# Side-chain replacements in a minibinder against a PUA domain-containing protein

The binder covered a mixed surface on its target, a PUA domain-containing protein from Thermoprotei. Strands supplied aromatic and aliphatic side chains, loops added prolines and many acidic residues, and a helix contributed a further, largely hydrophobic patch.

Target sequence: MVQRPSPKTLARLRAIADYQFFPGAGEVLVPDNARVLVSRNTGRVRAVVGDMGILASIRASDYRYILRYPGARLLHASTEPPLLRVFVANEVADEIRRGGNLFARHVLYIDEDLRPWDEVLIVDEDDRLCGVGRLLLSPSEILYFTRGVAVLTRDSEWSGGGVEG

The starting design was a helical minibinder of 72 residues: MPKDSPMYKAVRTGFAKMVKDGNSDIPLINMYLRALEYMRDKLKDSKDPEDRANLARTEKLLAEVEAYKAAQ

Computed backbone of the complex, before any changes:
Amino acid sequence: MVQRPSPKTLARLRAIADYQFFPGAGEVLVPDNARVLVSRNTGRVRAVVGDMGILASIRASDYRYILRYPGARLLHASTEPPLLRVFVANEVADEIRRGGNLFARHVLYIDEDLRPWDEVLIVDEDDRLCGVGRLLLSPSEILYFTRGVAVLTRDSEWSGGGVEG
Amino acid sequence: MPKDSPMYKAVRTGFAKMVKDGNSDIPLINMYLRALEYMRDKLKDSKDPEDRANLARTEKLLAEVEAYKAAQ
Repeated sequence: MVQRPSPKTLARLRAIADYQFFPGAGEVLVPDNARVLVSRNTGRVRAVVGDMGILASIRASDYRYILRYPGARLLHASTEPPLLRVFVANEVADEIRRGGNLFARHVLYIDEDLRPWDEVLIVDEDDRLCGVGRLLLSPSEILYFTRGVAVLTRDSEWSGGGVEG
Repeated sequence: MPKDSPMYKAVRTGFAKMVKDGNSDIPLINMYLRALEYMRDKLKDSKDPEDRANLARTEKLLAEVEAYKAAQ
């Protein structure tokens, strides 16, 4: 179930992260000491497990990473703004930390290369990580003509993984 | 400590690239303006010398982005 990945599996898992996030993301998100959760029925990797818990899961349908907060912390620490980031006003940052969704009207700035369905890092005005989730709106949609939810928060600083999507 | 905020650095870098590339993406220009205006408004009443310096830089960049937008 939980086991050490083979060298071939480790390399493949890292390549997926590099493609999805940025060159070099694989070594960050899947560190040398990482373990993998393997589906008993399919033999497929379902999650990457680190010292602080589940870093990310892998969606079976498209093999995209779905970040949990510990994985988001690793990517945040290894990157400079604005990469992967959505900046929110400090007045709503604690709501995000508690697991609340991010509404478009509270987005101050967003990595212009992000696209809908990307995994994104929600940060406050000082680039402190607040949460992680799935982007629903493009950068232009957020800033001009869209109301409603910009990011479905999946995991957050204060929820301890208690908030489910 | 007179360090640029993460948002200021992001806008400055993105705008510099936009100008170099000749990019006239109005939505992106407006994102820069909105972020800079927010930062200016947060800093405008502070007495802290570091915040005063950051305000000056923010206002200068804001004027540059406004001029660029007007030229498009």

All structures and binding outcomes described here were computed rather than measured. Each replacement was made in the working design, meaning the best variant up to that point.

## Design 1: p.Met31Leu

In the p.Met31Leu variant, the predicted interaction with the target was strengthened. On binder helix 2, both methionine and leucine lay against target Tyr109 and Leu143. New contacts appeared elsewhere, between binder Ala10 and target Phe87 and between binder Ala35 and target Tyr109. The shorter, branched side chain may have let both helices settle closer to the strands. This variant became the working design.

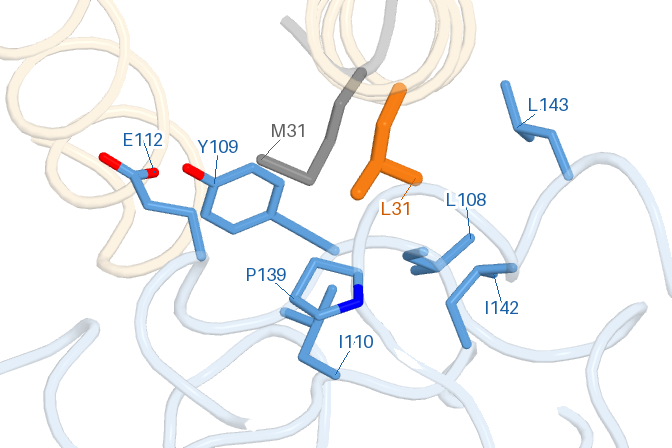
The p.Met31Leu site, with the old side chain in gray, the new one in orange and target residues, including Tyr109 and Leu143, in blue. Dashes in these pictures mark polar contacts in a single prediction; a bond that most other predictions lack is treated as absent in the text.

## Design 2: p.Tyr32Ala

The p.Tyr32Ala variant's modelled engagement with the target intensified. Tyr32, on binder helix 2, had rested against target Tyr109 and hydrogen-bonded to target Glu112, whereas alanine only grazed Tyr109. Binder Asp21 also came near the similarly charged Glu112. These contacts did not explain the gain, although relief of crowding around Tyr109 was one possibility. Ala32 was carried forward with Leu31.

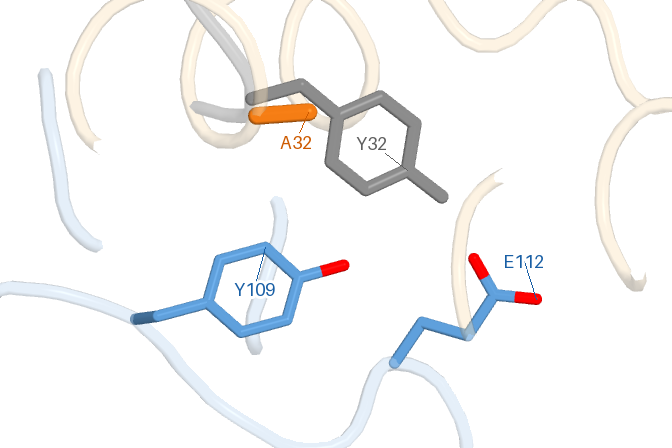
The p.Tyr32Ala site with target Tyr109 and Glu112.

## Design 3: p.Ala53Val

Versus the working design, the p.Ala53Val variant was predicted to be much the weaker binder. Neither residue at this position on binder helix 3 made a lasting contact with the target, yet the binder docked differently. Valine is larger and less suited to helices than alanine, so it may have disturbed the binder's own fold. Ala53 was retained.

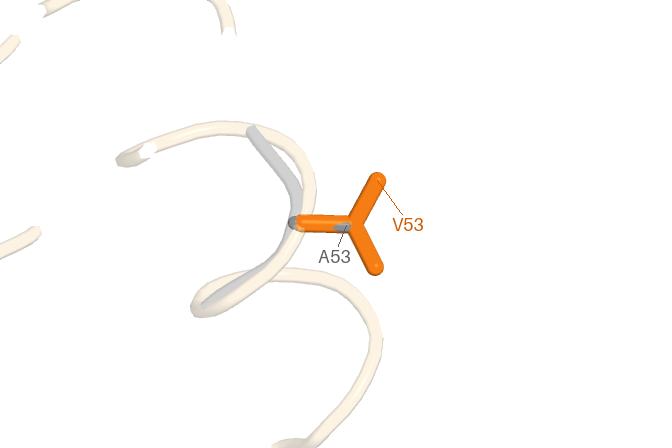
The p.Ala53Val site, with the earlier binder superimposed on the new pose and no target residue near enough to draw.

## Design 4: p.Ala10Trp

The binder with p.Ala10Trp was a far weaker computed hit than the working design. Ala10, on binder helix 1, had nestled among target Pro81, Pro82, Phe87 and Tyr109. Tryptophan kept three of these partners, exchanging Pro82 for target Asp127.

Elsewhere, binder Asn30, Leu31 and Tyr38 gained contacts with target Leu143, Pro139 and Glu91, respectively, while binder Pro6, Thr13 and Ala35 lost theirs with target Asp127, Pro82 and Tyr109. The large indole probably wedged apart a close fit. The replacement was dropped.

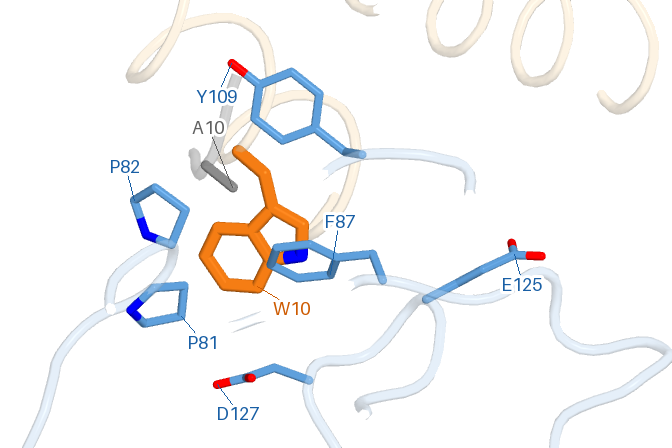
The p.Ala10Trp site with target Pro81, Pro82, Phe87, Tyr109 and Asp127.

## Design 5: p.Thr13Val

The binder bearing p.Thr13Val was predicted to engage the target far less tightly than the working design did. Thr13, on binder helix 1, had leaned on target Pro82. Valine found no stable partner, and the binder's placement changed. The two side chains are similar in shape, which suggested a role for the hydroxyl, although no hydrogen bond from it to the target was seen. Thr13 stayed.

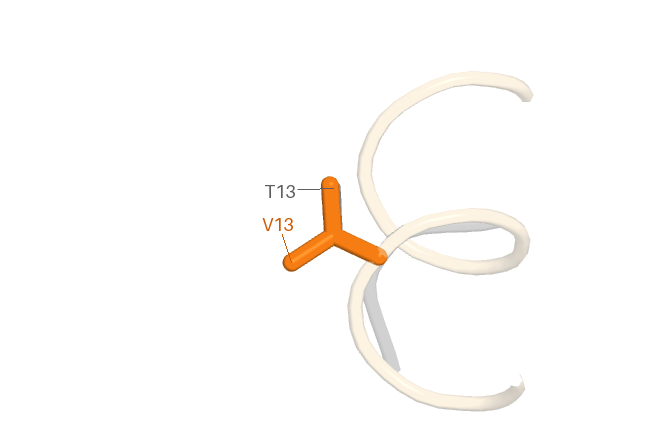
The p.Thr13Val site, with the earlier binder overlaid on the new pose and no target residue within drawing range.

## Design 6: p.Ala32Phe

With p.Ala32Phe, the binder was expected to hold the target more loosely. Phenylalanine restored packing between this helix 2 position and target Tyr109, and binder Asp21 no longer lay near target Glu112. Both changes looked favorable, yet alanine had now outperformed two aromatic residues here. Ring bulk, rather than the tyrosine hydroxyl, therefore seemed to be the liability. Ala32 was kept.

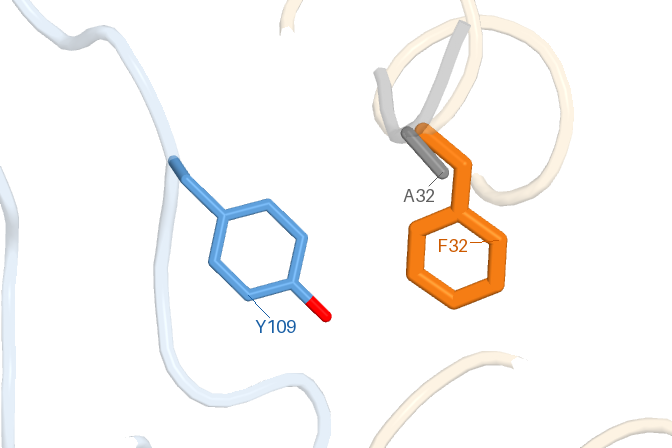
The p.Ala32Phe site with target Tyr109.

## Design 7: p.Lys17Asn

In the p.Lys17Asn variant, the computed interaction with the target was greatly weakened. Lys17, on binder helix 1, had lain against target Asp113 and formed a salt bridge with it. Asparagine, shorter and neutral, made no persistent contact, and the binder took up another pose. The charge pair may have helped to locate the helix on this acidic loop. The working design was unchanged.

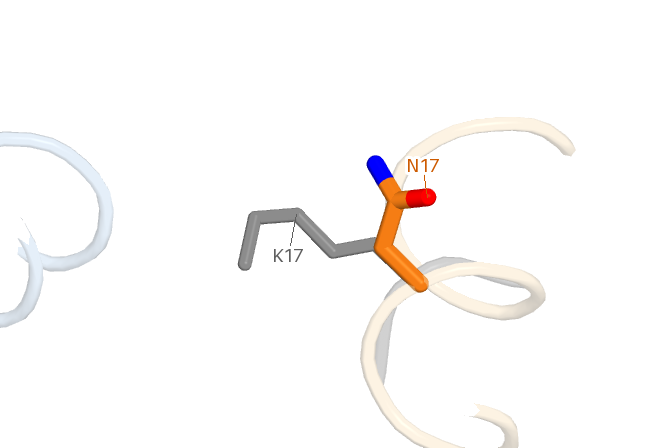
The p.Lys17Asn site, with the earlier binder superimposed on the new pose and no target residue close enough to show.

## Design 8: p.Gly14Tyr

The p.Gly14Tyr variant's predicted engagement with the target faded. Gly14, on binder helix 1, had only brushed target Tyr109 and Glu112, whereas tyrosine pressed against target Pro82 and Glu112. Binder Leu31 gained target Pro139, but binder Leu28 lost Glu112. The added ring may have disturbed the seating of the neighboring helix. Gly14 was retained.

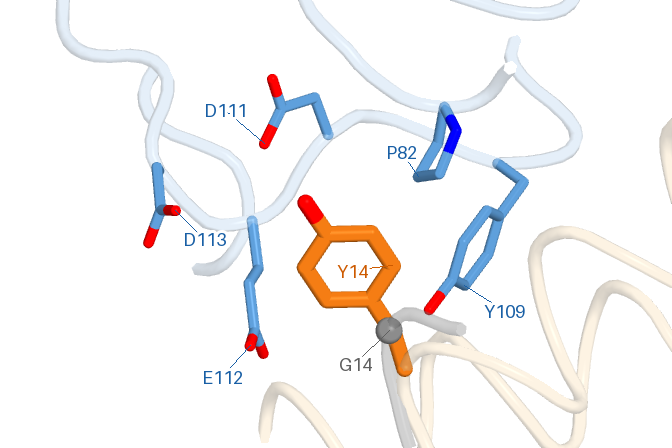
The p.Gly14Tyr site with target Pro82, Tyr109 and Glu112.

## Design 9: p.Lys17Leu

Versus the working design, the p.Lys17Leu variant was modelled as by far the weaker binder. The salt bridge to target Asp113 vanished, leucine held no contact in its place, and the docking changed. Since a polar residue and a helix-favoring hydrophobic one had fared alike, lysine's charge and reach were the likely requirements. Lys17 stayed.

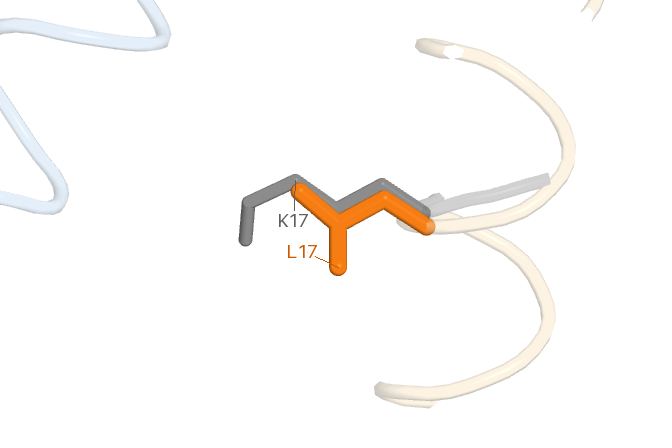
The p.Lys17Leu site, with the earlier binder overlaid on the new pose and no target residue near enough to draw.

## Design 10: p.Pro6Lys

The binder with p.Pro6Lys was a much weaker predicted hit than the working design. Pro6, on binder helix 1, had rested on target Asp126 and Asp127. Lysine might have seemed a natural partner for these acids, but the binder shifted and the new side chain met target Pro23 instead. Proline's compact, rigid ring possibly mattered more than complementary charge. The replacement was not kept.

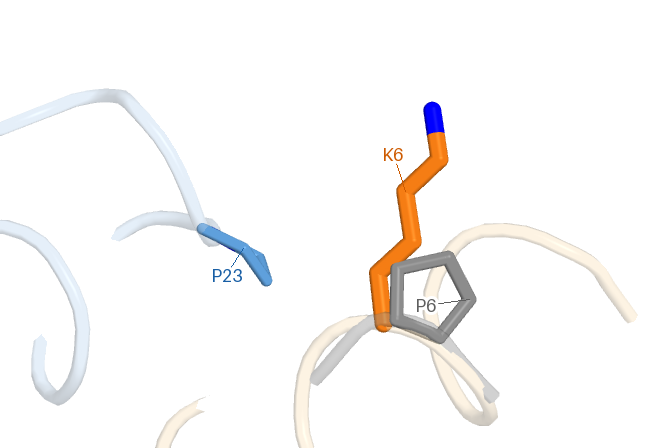
The p.Pro6Lys site with target Pro23, the earlier binder being superimposed on the new pose.

## Design 11: p.Pro27Gly

The binder bearing p.Pro27Gly was computed to engage the target more tightly than the working design did. Pro27, on binder helix 2, had sat against Ser140 and Tyr144 of the target helix. Glycine made only light contact with these and with target Leu143. Removing the ring may have eased the approach of the two helices or freed the binder's backbone. Gly27 joined Leu31 and Ala32 in the working design.

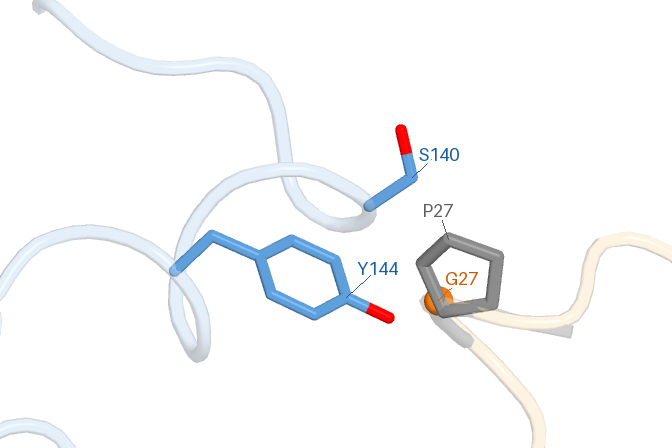
The p.Pro27Gly site with target Ser140 and Tyr144.

## Design 12: p.Gly27Leu

With p.Gly27Leu, the binder was predicted to hold the target far more loosely. Leucine restored packing against target Ser140 and Tyr144, but binder Leu31 lost target Tyr109. Glycine had thus surpassed both proline and leucine, suggesting that bulk here hindered the seating of helix 2. Gly27 was kept.

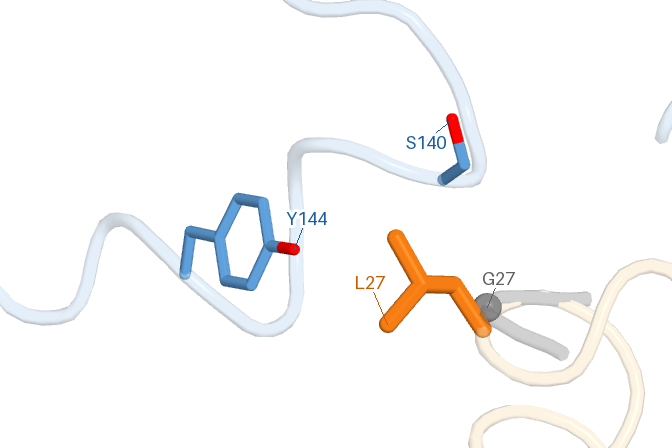
The p.Gly27Leu site with target Ser140 and Tyr144.

## Design 13: p.Met7Leu

In the p.Met7Leu variant, the modelled interaction with the target was essentially preserved. Met7, on binder helix 1, had touched target Phe87, Leu108 and Glu125. Leucine kept the two hydrophobic partners, which apparently sufficed, although a new salt bridge from binder Lys17 to target Glu112 could have offset a small loss. Met7 remained in the working design.

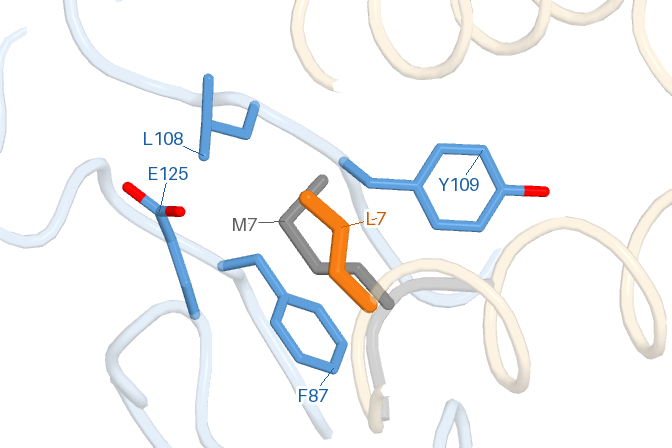
The p.Met7Leu site with target Phe87, Leu108 and Glu125.

## Design 14: p.Leu31Ile

The p.Leu31Ile variant's computed engagement with the target remained about steady. Isoleucine maintained the contacts with target Tyr109 and Leu143 and added target Ile142, without evident benefit. This hydrophobic patch seemed to accept either branched isomer. Leu31 stayed.

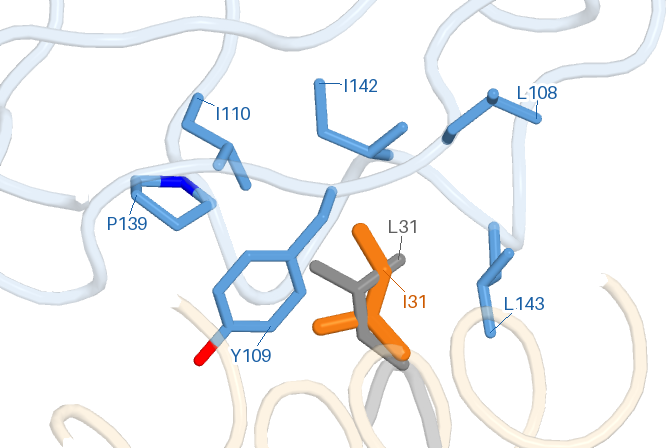
The p.Leu31Ile site with target Tyr109, Ile142 and Leu143.

## Design 15: p.Ala35Leu

Versus the working design, the p.Ala35Leu variant was predicted to be about as good a binder. Both residues reached target Tyr109 from binder helix 2. Binder Pro6 gained target Phe87 while binder Met7 lost target Leu108, so a small adjustment may have absorbed the extra bulk. Ala35 was retained.

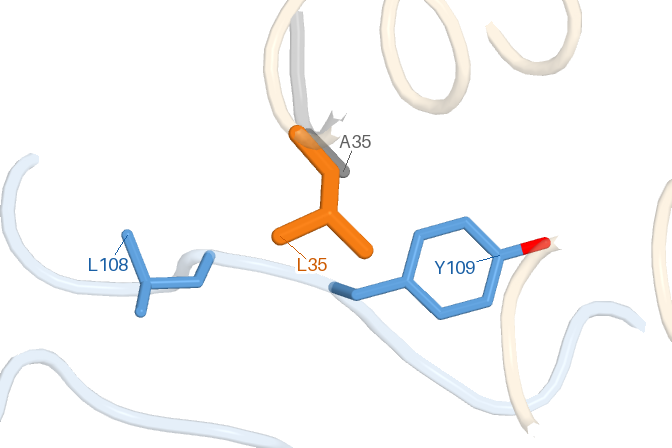
The p.Ala35Leu site with target Leu108 and Tyr109.

## Design 16: p.Met18Ile

The binder with p.Met18Ile was a predicted hit comparable to the working design. Either side chain, on binder helix 1, merely skimmed target Glu112. Binder Lys17 came to rest against that glutamate and binder Asp21 was no longer close to it, but no net advantage followed. Met18 was kept.

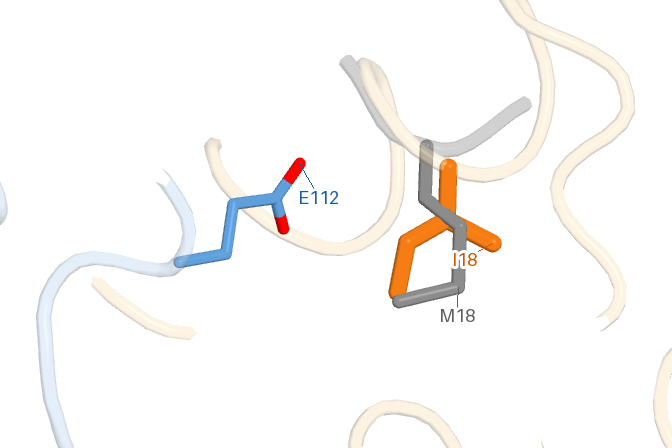
The p.Met18Ile site with target Glu112.

## Design 17: p.Ile26Leu

The binder bearing p.Ile26Leu was expected to engage the target about as tightly as the working design did. Ile26, on binder helix 2, had made a glancing contact with target Tyr144, and leucine made none that lasted. That contact probably contributed little, and the replacement was not adopted.

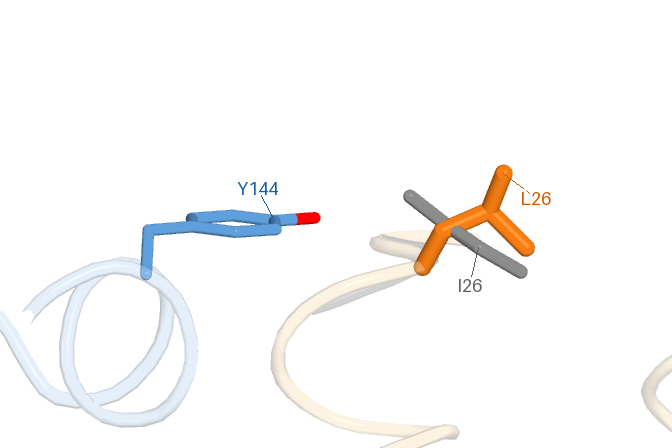
The p.Ile26Leu site with target Tyr144.

## The final design and the target's preferences

The best design overall was design 11, which carried p.Pro27Gly + p.Met31Leu + p.Tyr32Ala. It was predicted to bind far better than the starting design, and its interface was modelled with confidence.

Final sequence: MPKDSPMYKAVRTGFAKMVKDGNSDIGLINLALRALEYMRDKLKDSKDPEDRANLARTEKLLAEVEAYKAAQ

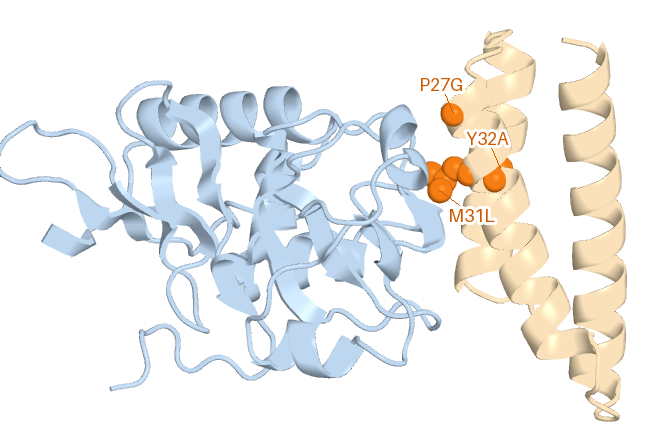
The final complex, with the target in pale blue, the binder in pale orange and the side chains that differ from the start as orange spheres.

The predictions favored a closely fitted hydrophobic center, with binder Ala10, Val11, Leu31 and Ala35 around target Tyr109, and binder Met7 on target Phe87 and Leu108. Binder position 31 was best served by leucine or isoleucine, and leucine was tolerated at positions 7 and 35.

Along the target loops, they favored binder Pro6 against Asp126 and Asp127, binder Thr13 against Pro82, and a long, positive side chain, binder Lys17, opposite Asp113. The final model also had salt bridges from binder Lys9 to target Glu80 and from binder Lys42 to target Glu125. Binder Arg34 hydrogen-bonded to the target Val107 backbone, and binder Tyr38 to Glu125. These four binder positions were not varied.

The predictions disfavored neutral residues at binder position 17, lysine at 6, and valine at 13 or even at 53, away from the interface. They also argued against filling every apparent space, favoring alanine at positions 10 and 32 and glycine at 14 and 27 over all the bulkier residues tried there.